# Substitutions in a minibinder against a Rho-GAP domain-containing protein

The starting design is an 81-residue helical minibinder that sits mainly against two loops of its target, a Rho-GAP domain-containing protein. Every structure and effect reported here is computed from a model of the interface, not measured.

Target sequence: MNGIVKVFMPRAAYEDSLMHITFTDDAPVFDGSSLTVRFNACVDGEPVACEISAEALEDHFGADSPLEDVLISAFERGRARIRSVCAEALDQNGGESVILHSGLFRVEGMESDRRLKT

Starting design: MGEILKVVEIVKEDPEYLYEQYKLNKDKLSKLDYKMVSFVYIMARYGEESPIVRDFFERQFNKISEEERKKIVRIVLKLIQ

A model of the two together, with the target as the first chain:
């Protein structure tokens, strides 16, 4: 199964917005200088670096501190939802890299987006 | 705030030592204390090169009382003695 997740955005009949967004098996990487966890997406065959903030991992995925092992563990627990929100953010950003901040996980459609089932 | 910044300077000599002591003593800290000690580590490790880290550190420590800041100072100093 190719793992392609079709992010269904309202109406944007965006013929060219039917991006094929997948996520690699690469281990996520902590970046202490930015207080983020980096991970990779693949957008239409092109690698795209993505990040999620430590604050988002704390607020929504149970991280108790900004330490590497804590944030990575929280990322792994939240991987499916992080990828779902990331796919929507990538689509809205034209397939270019994104940083997922805490507010994106509170937003109405993204928190309850069930269309990302594959 | 001055005392916690001085502690950060001390920890910069060997931030990994604080990290190891922090992990060994995790169960002895409240969740808030655990989190605030981890910010001391992050500030000591990354604060010189990262305005992002410095800003987060200041905002987090400004959210807690002077009494709580003094408590964190004592915890860190005890951990790295």
């Amino acid at each position: 199964m190719n793992g392609i997740v079709k992010v269904f955005m309202p109406r944007a009949a965006y013929e060219d917005s039917l991006m094929h967004i997948t996520f690699t098996d690469d281990a996520p990487v902590f970046d202490g200088s930015s207080l983020t966890v980096r991970f990779n997406a693949c957008v239409d065959g092109e690698p795209v670096a993505c990040e999620i903030s430590a604050e988002a991992l704390e607020d929504h995925f149970g991280a108790d501190s900004p330490l590497e092992d804590v944030l990575i563990s929280a990322f792994e627990r939240g991987r499916a939802r992080i990828r779902s929100v990331c796919a929507e953010a990538l689509d809205q950003n034209g397939g270019e890299s994104v940083i997922l901040h805490s507010g994106l996980f509170r937003v109405e459609g993204m928190e309850s987006d069930r269309r990302l089932k594959t | 705030m001055g005392e916690i910044l001085k502690v950060v300077e001390i920890v910069k000599e060997d931030p990994e030592y604080l990290y190891e002591q922090y992990k060994l003593n995790k169960d002895k800290l409240s969740k808030l204390d655990y989190k605030m000690v981890s910010f001391v580590y992050i500030m000591a490790r990354y604060g010189e090169e990262s305005p992002i880290v410095r800003d987060f550190f200041e905002r987090q420590f400004n959210k807690i009382s002077e009494e709580e800041r003094k408590k964190i100072v004592r915890i860190v100093l005890k951990l790295i003695q």

Binder helices 2 and 3 cover the target's D64–L67 loop. Binder Y19, Y22, S38 and Y41 surround target L67, binder F39 and I42 rest on P66, and binder Y34 lies against D64 and S65. Binder K23 and K31 form salt bridges with target D69 and D64, respectively.

At the target's G32–L35 loop, binder Y46 meets G32 and S33, and binder S50 hydrogen-bonds to the S33 backbone. From helix 4, I52 touches target S34, V53 touches S33 and L35, and F56 touches L35.

## Round 1: V53S

V53S, in helix 4, lowers computed binding relative to the starting design, the first incumbent. Valine lies against target S33 and L35, whereas the serine variant cannot be placed reliably. Serine is smaller and polar, so it probably offers the leucine too little nonpolar surface.

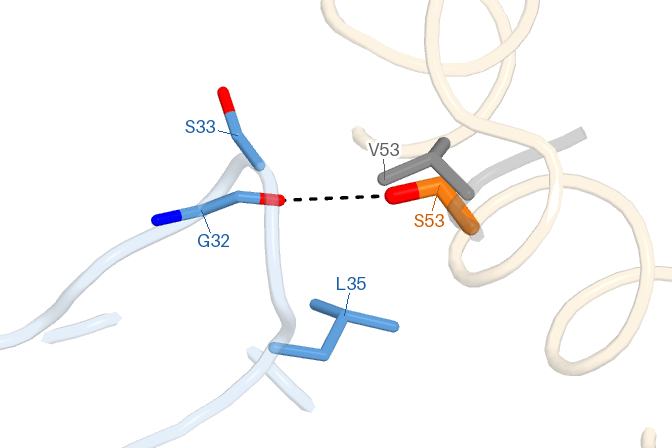
V53S near target G32, S33 and L35, with the old side chain in gray, the new one in orange and target residues in blue. In every panel, a dashed line is a polar contact in that particular model; the text counts only contacts that most of the models share.

## Round 2: I42Y

With I42Y in helix 3, predicted binding is far weaker. Isoleucine rests on the ring of target P66, and the variant's binding geometry is uncertain. A plausible reading is that a bulky phenol does not fit the space that isoleucine occupies.

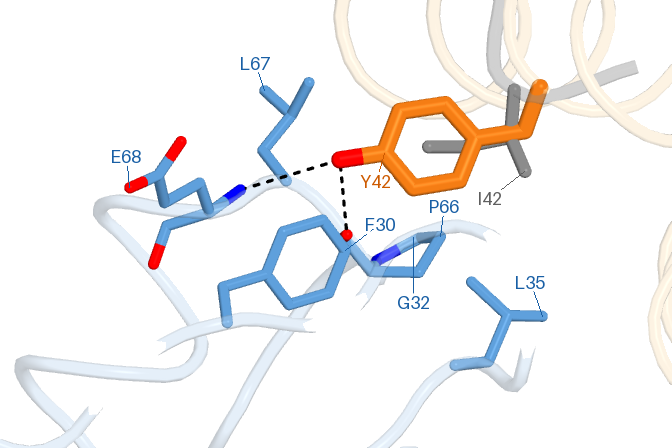
I42Y with target F30, G32, L35, P66, L67 and E68.

## Round 3: Y19K

The helix 2 substitution Y19K is predicted to be deleterious. Tyrosine helps enclose target L67, but no dependable contacts can be assigned to the lysine. Although target D69 is nearby, a flexible charged chain seems a poor replacement for an aromatic face against leucine.

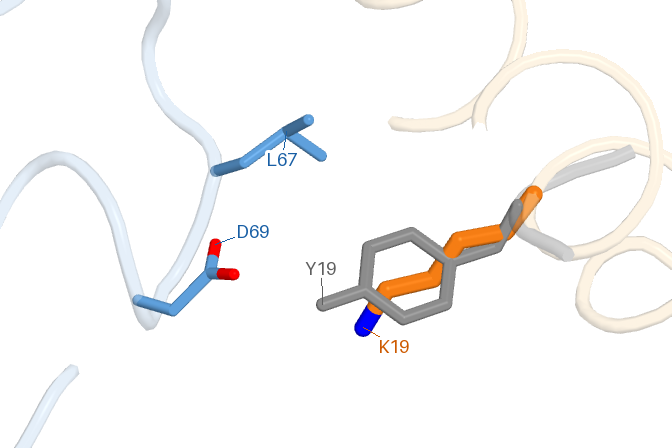
Y19K beside target L67 and D69.

## Round 4: V53A

The V53A variant is expected to be a weaker binder than the incumbent. Where valine meets target S33 and L35, alanine only grazes L35. Since alanine adds no polar group, the loss of two methyl groups' worth of packing is the likely cost.

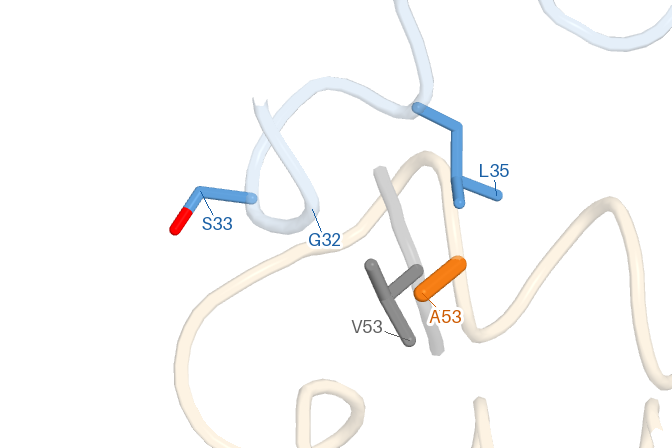
V53A with target G32, S33 and L35.

## Round 5: V53L

Computed binding goes down sharply with V53L. Valine's fit against target S33 and L35 gives way to a complex with no well-defined arrangement. Leucine is also nonpolar but is longer and branches farther from the backbone, which suggests that shape matters here.

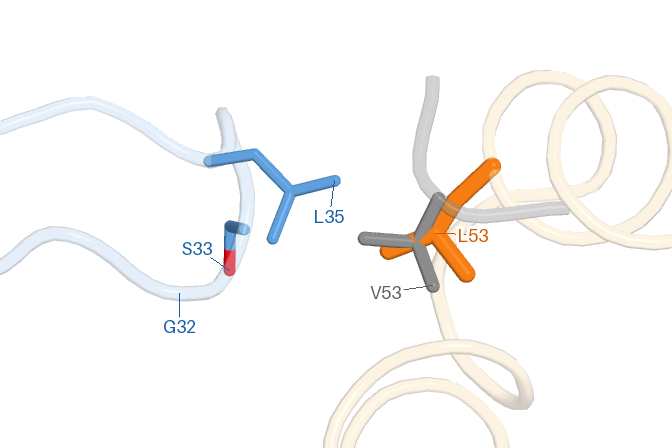
V53L laid onto the earlier design's pose, with target G32, S33 and L35.

## Round 6: V53Q

V53Q is predicted to be strongly deleterious. The model cannot say with confidence what replaces valine's contacts with target S33 and L35. Glutamine brings both extra length and a polar amide, and either could be unwelcome beside the leucine.

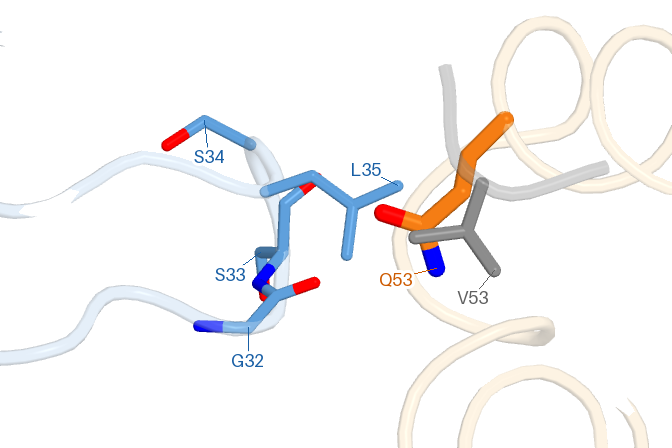
V53Q superimposed on the earlier design's pose, with target G32, S33, S34 and L35.

## Round 7: V53T

Predicted binding is much weaker with V53T, and the starting design remains the incumbent. Threonine nearly matches valine's shape, so a hydroxyl in place of a methyl near target L35 may be the problem. The variant's placement is unreliable, however, and the contacts do not explain why it fares worse than serine.

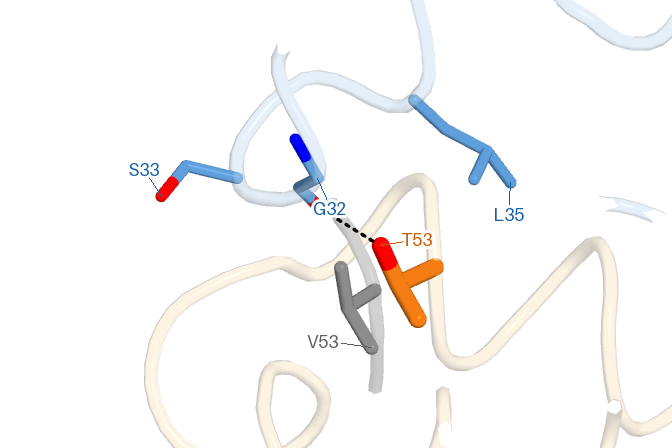
V53T next to target G32, S33 and L35.

## Round 8: Y34F

Y34F, in helix 3, is predicted to be neutral and is not kept. Tyrosine lies against target D64 and S65, while phenylalanine, lacking the hydroxyl, makes no consistent contact. Elsewhere, binder R59 gains a salt bridge with target E55, and binder V53 loses touch with S33. These changes may offset one another, or the tyrosine may simply contribute little.

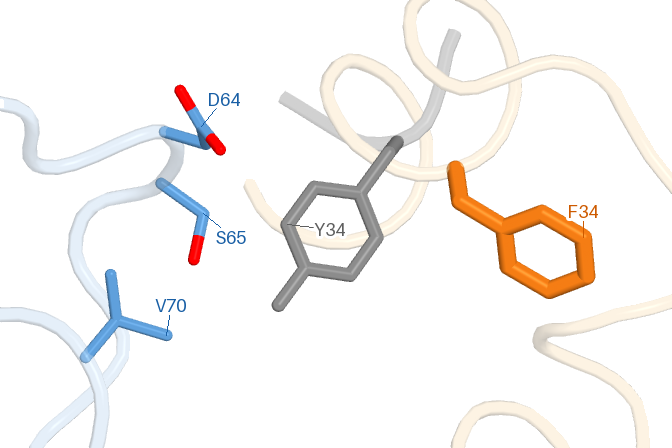
Y34F with target D64, S65 and V70.

## Round 9: F39T

Computed binding goes up with F39T in helix 3, and this variant becomes the incumbent. Phenylalanine sits on target P66, which the smaller threonine only brushes. Binder R59 pairs with target E55 and binder V53 leaves S33, but both shifts also accompany the neutral Y34F, so they cannot readily explain the gain. Removing the large ring may relieve crowding around P66.

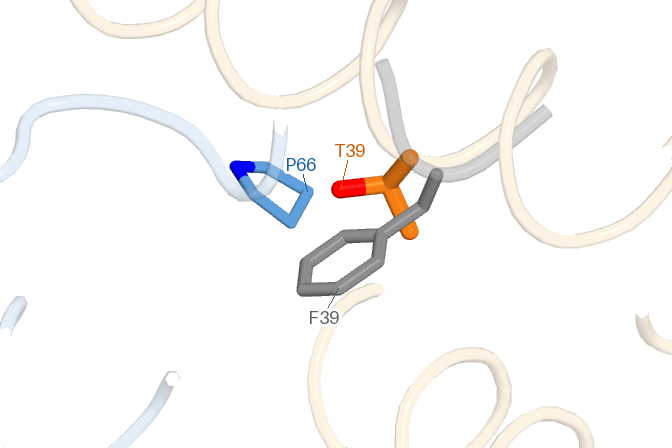
F39T beside target P66.

## Round 10: S50A

S50A, in the loop between helices 3 and 4, weakens predicted binding relative to the new incumbent. Serine both touches target S33 and hydrogen-bonds to its backbone. Alanine stays in contact but has no hydroxyl, so the missing hydrogen bond is the most likely cause.

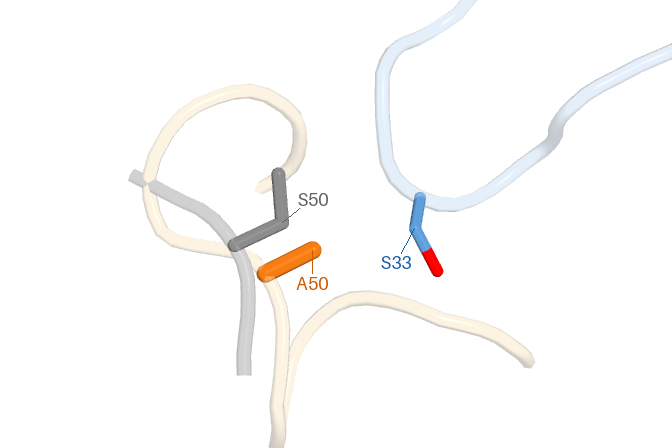
S50A beside target S33.

## Round 11: Y46V

A design carrying Y46V in helix 3 is expected to be a far weaker binder. In the incumbent, tyrosine lies against target F30 and G32; with valine, the complex is too uncertain to read. A broad ring can cover both a phenylalanine and the exposed backbone at a glycine, and valine probably lacks that reach.

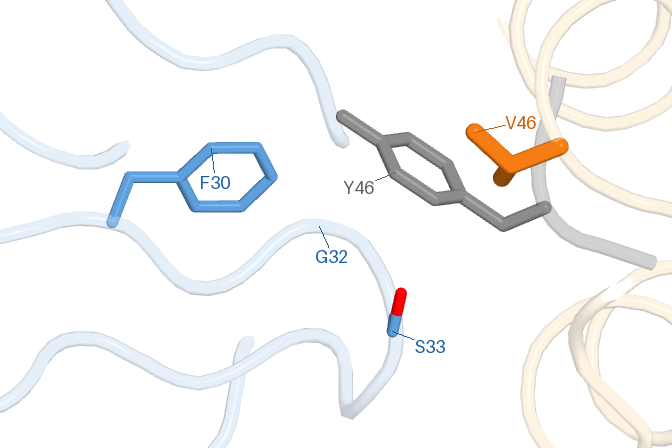
Y46V with target F30, G32 and S33.

## Round 12: Q60R

Q60R, in helix 4, is predicted to be beneficial and is carried forward with F39T. Glutamine has no persistent partner on the target, whereas arginine forms a salt bridge with E58. Its length and positive charge appear well suited to this acidic target helix, where binder R59 already pairs with E55.

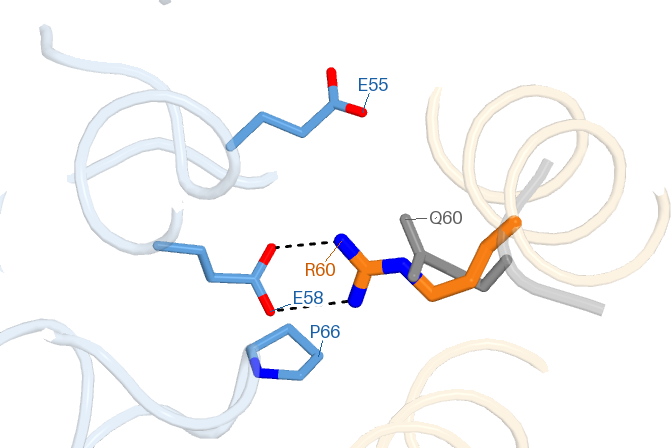
Q60R with target E55, E58 and P66.

## Round 13: V53L

Applied to the incumbent carrying F39T and Q60R, V53L drives computed binding steeply down. Leucine contacts target L35 just as valine does, but binder S50 no longer rests against target S33, and binder Y34 loses its contact with D64. The longer side chain may push the binder out of its fit along both loops.

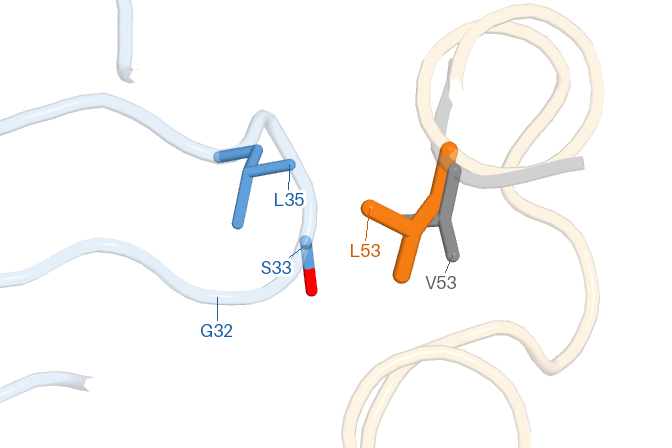
V53L near target G32, S33 and L35.

## Round 14: K35T

Predicted binding is essentially unchanged by K35T in helix 3, so the incumbent stands. Lysine only skims target E58, D64 and P66, while threonine hydrogen-bonds to the D64 backbone. Binder Y34 also gains a hydrogen bond to D64 but loses contact with S65. The new bonds may do little more than replace bonds to water.

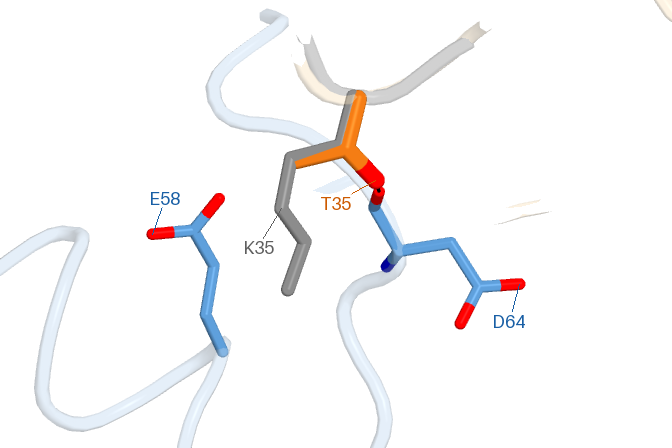
K35T with target E58 and D64.

## Round 15: I42L

I42L is predicted to be highly deleterious. In the incumbent, isoleucine contacts target L35 and P66, spanning the two loops. Leucine touches the same pair, and binder K35 even gains a salt bridge with target E58, so the contacts do not account for the drop. Together with I42Y, the result suggests a need for isoleucine's particular shape.

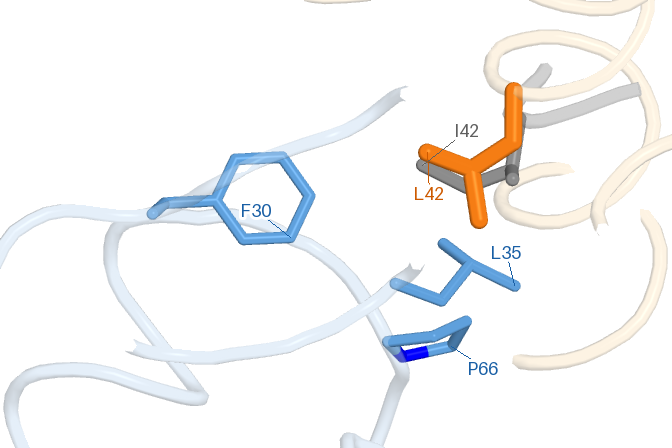
I42L with target F30, L35 and P66.

## Round 16: V53A

On the present incumbent, V53A makes predicted binding much weaker. Valine sits against target L35, which alanine scarcely reaches. Lost nonpolar packing is the probable cause, as in round 4, though the contacts leave open why the penalty is larger here.

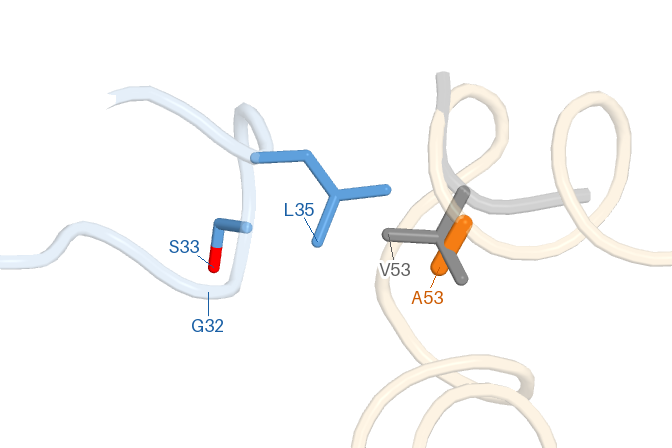
V53A near target G32, S33 and L35.

## Round 17: Y22I

The helix 2 variant Y22I is expected to be a stronger binder and becomes the incumbent. Tyrosine lies against target L67, while isoleucine makes only glancing contact. Meanwhile, binder Y19 gains hydrogen bonds to the side chain and backbone of target D69. The smaller residue may help indirectly, letting Y19, a helical turn away, settle closer to the aspartate.

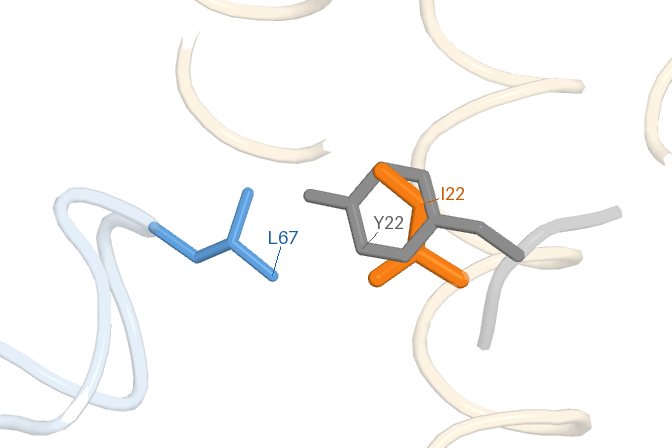
Y22I beside target L67.

## Round 18: F56I

Computed binding goes down with F56I in helix 4, and the substitution is not retained. Phenylalanine spans target L35, E55 and P66, whereas isoleucine keeps only a marginal contact with L35. The ring's breadth, more than hydrophobicity alone, seems to be what this position supplies.

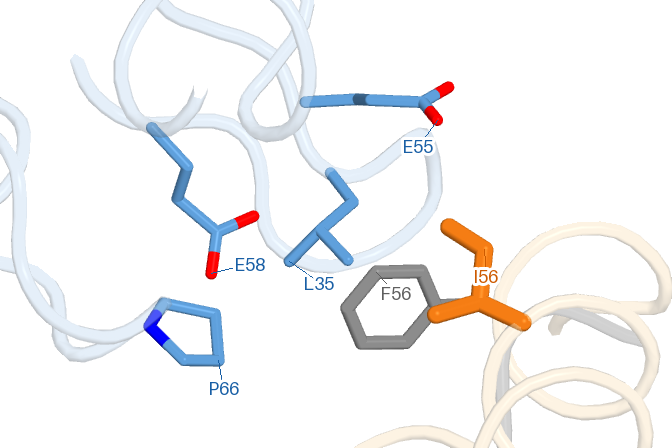
F56I with target L35, E55, E58 and P66.

## The best design

The best design of the series carries Y22I, F39T and Q60R. Its predicted binding is far stronger than that of the starting design, and its interface is modelled with confidence.

Final sequence: MGEILKVVEIVKEDPEYLYEQIKLNKDKLSKLDYKMVSTVYIMARYGEESPIVRDFFERRFNKISEEERKKIVRIVLKLIQ

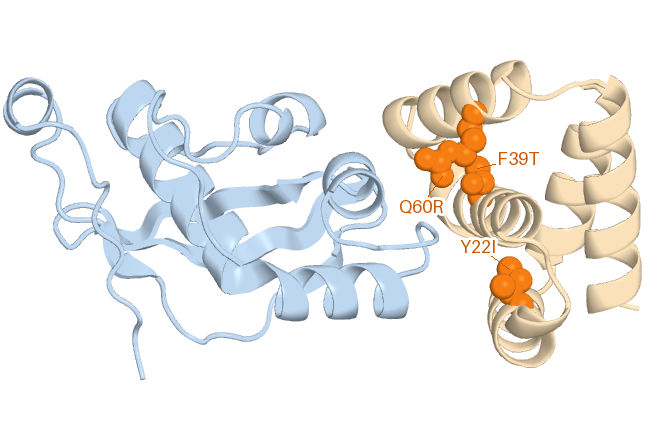
The whole final complex, with the target in pale blue, the binder in pale orange and the side chains changed by Y22I, F39T and Q60R as orange spheres.

## What the target wants from a binder

The predictions favor a closely fitted nonpolar core over target L35 and P66, made of binder I42, V53 and F56. Valine at 53 outranks every smaller, longer or more polar alternative tried, and isoleucine at 42 outranks even its isomer, leucine. Aromatic rings are preferred at 56, at 46 against target F30 and G32, and at 19, where tyrosine can both cover target L67 and hydrogen-bond to D69.

Around this core, the predictions favor a serine hydroxyl at 50 for the backbone of target S33, and arginine at 60 for target E58. Binder R59 and K23 also pair with target E55 and D69, although neither is tested by substitution. At 22 and 39, smaller branched residues do better than the original rings despite touching the target less.

The changes to avoid are reshaping 42 or 53, introducing polarity at 53, removing the hydroxyl at 50, and giving up the rings at 19, 46 or 56. Positions 34 and 35 tolerate the substitutions tried, but extra hydrogen bonds to target D64 bring no predicted gain in binding.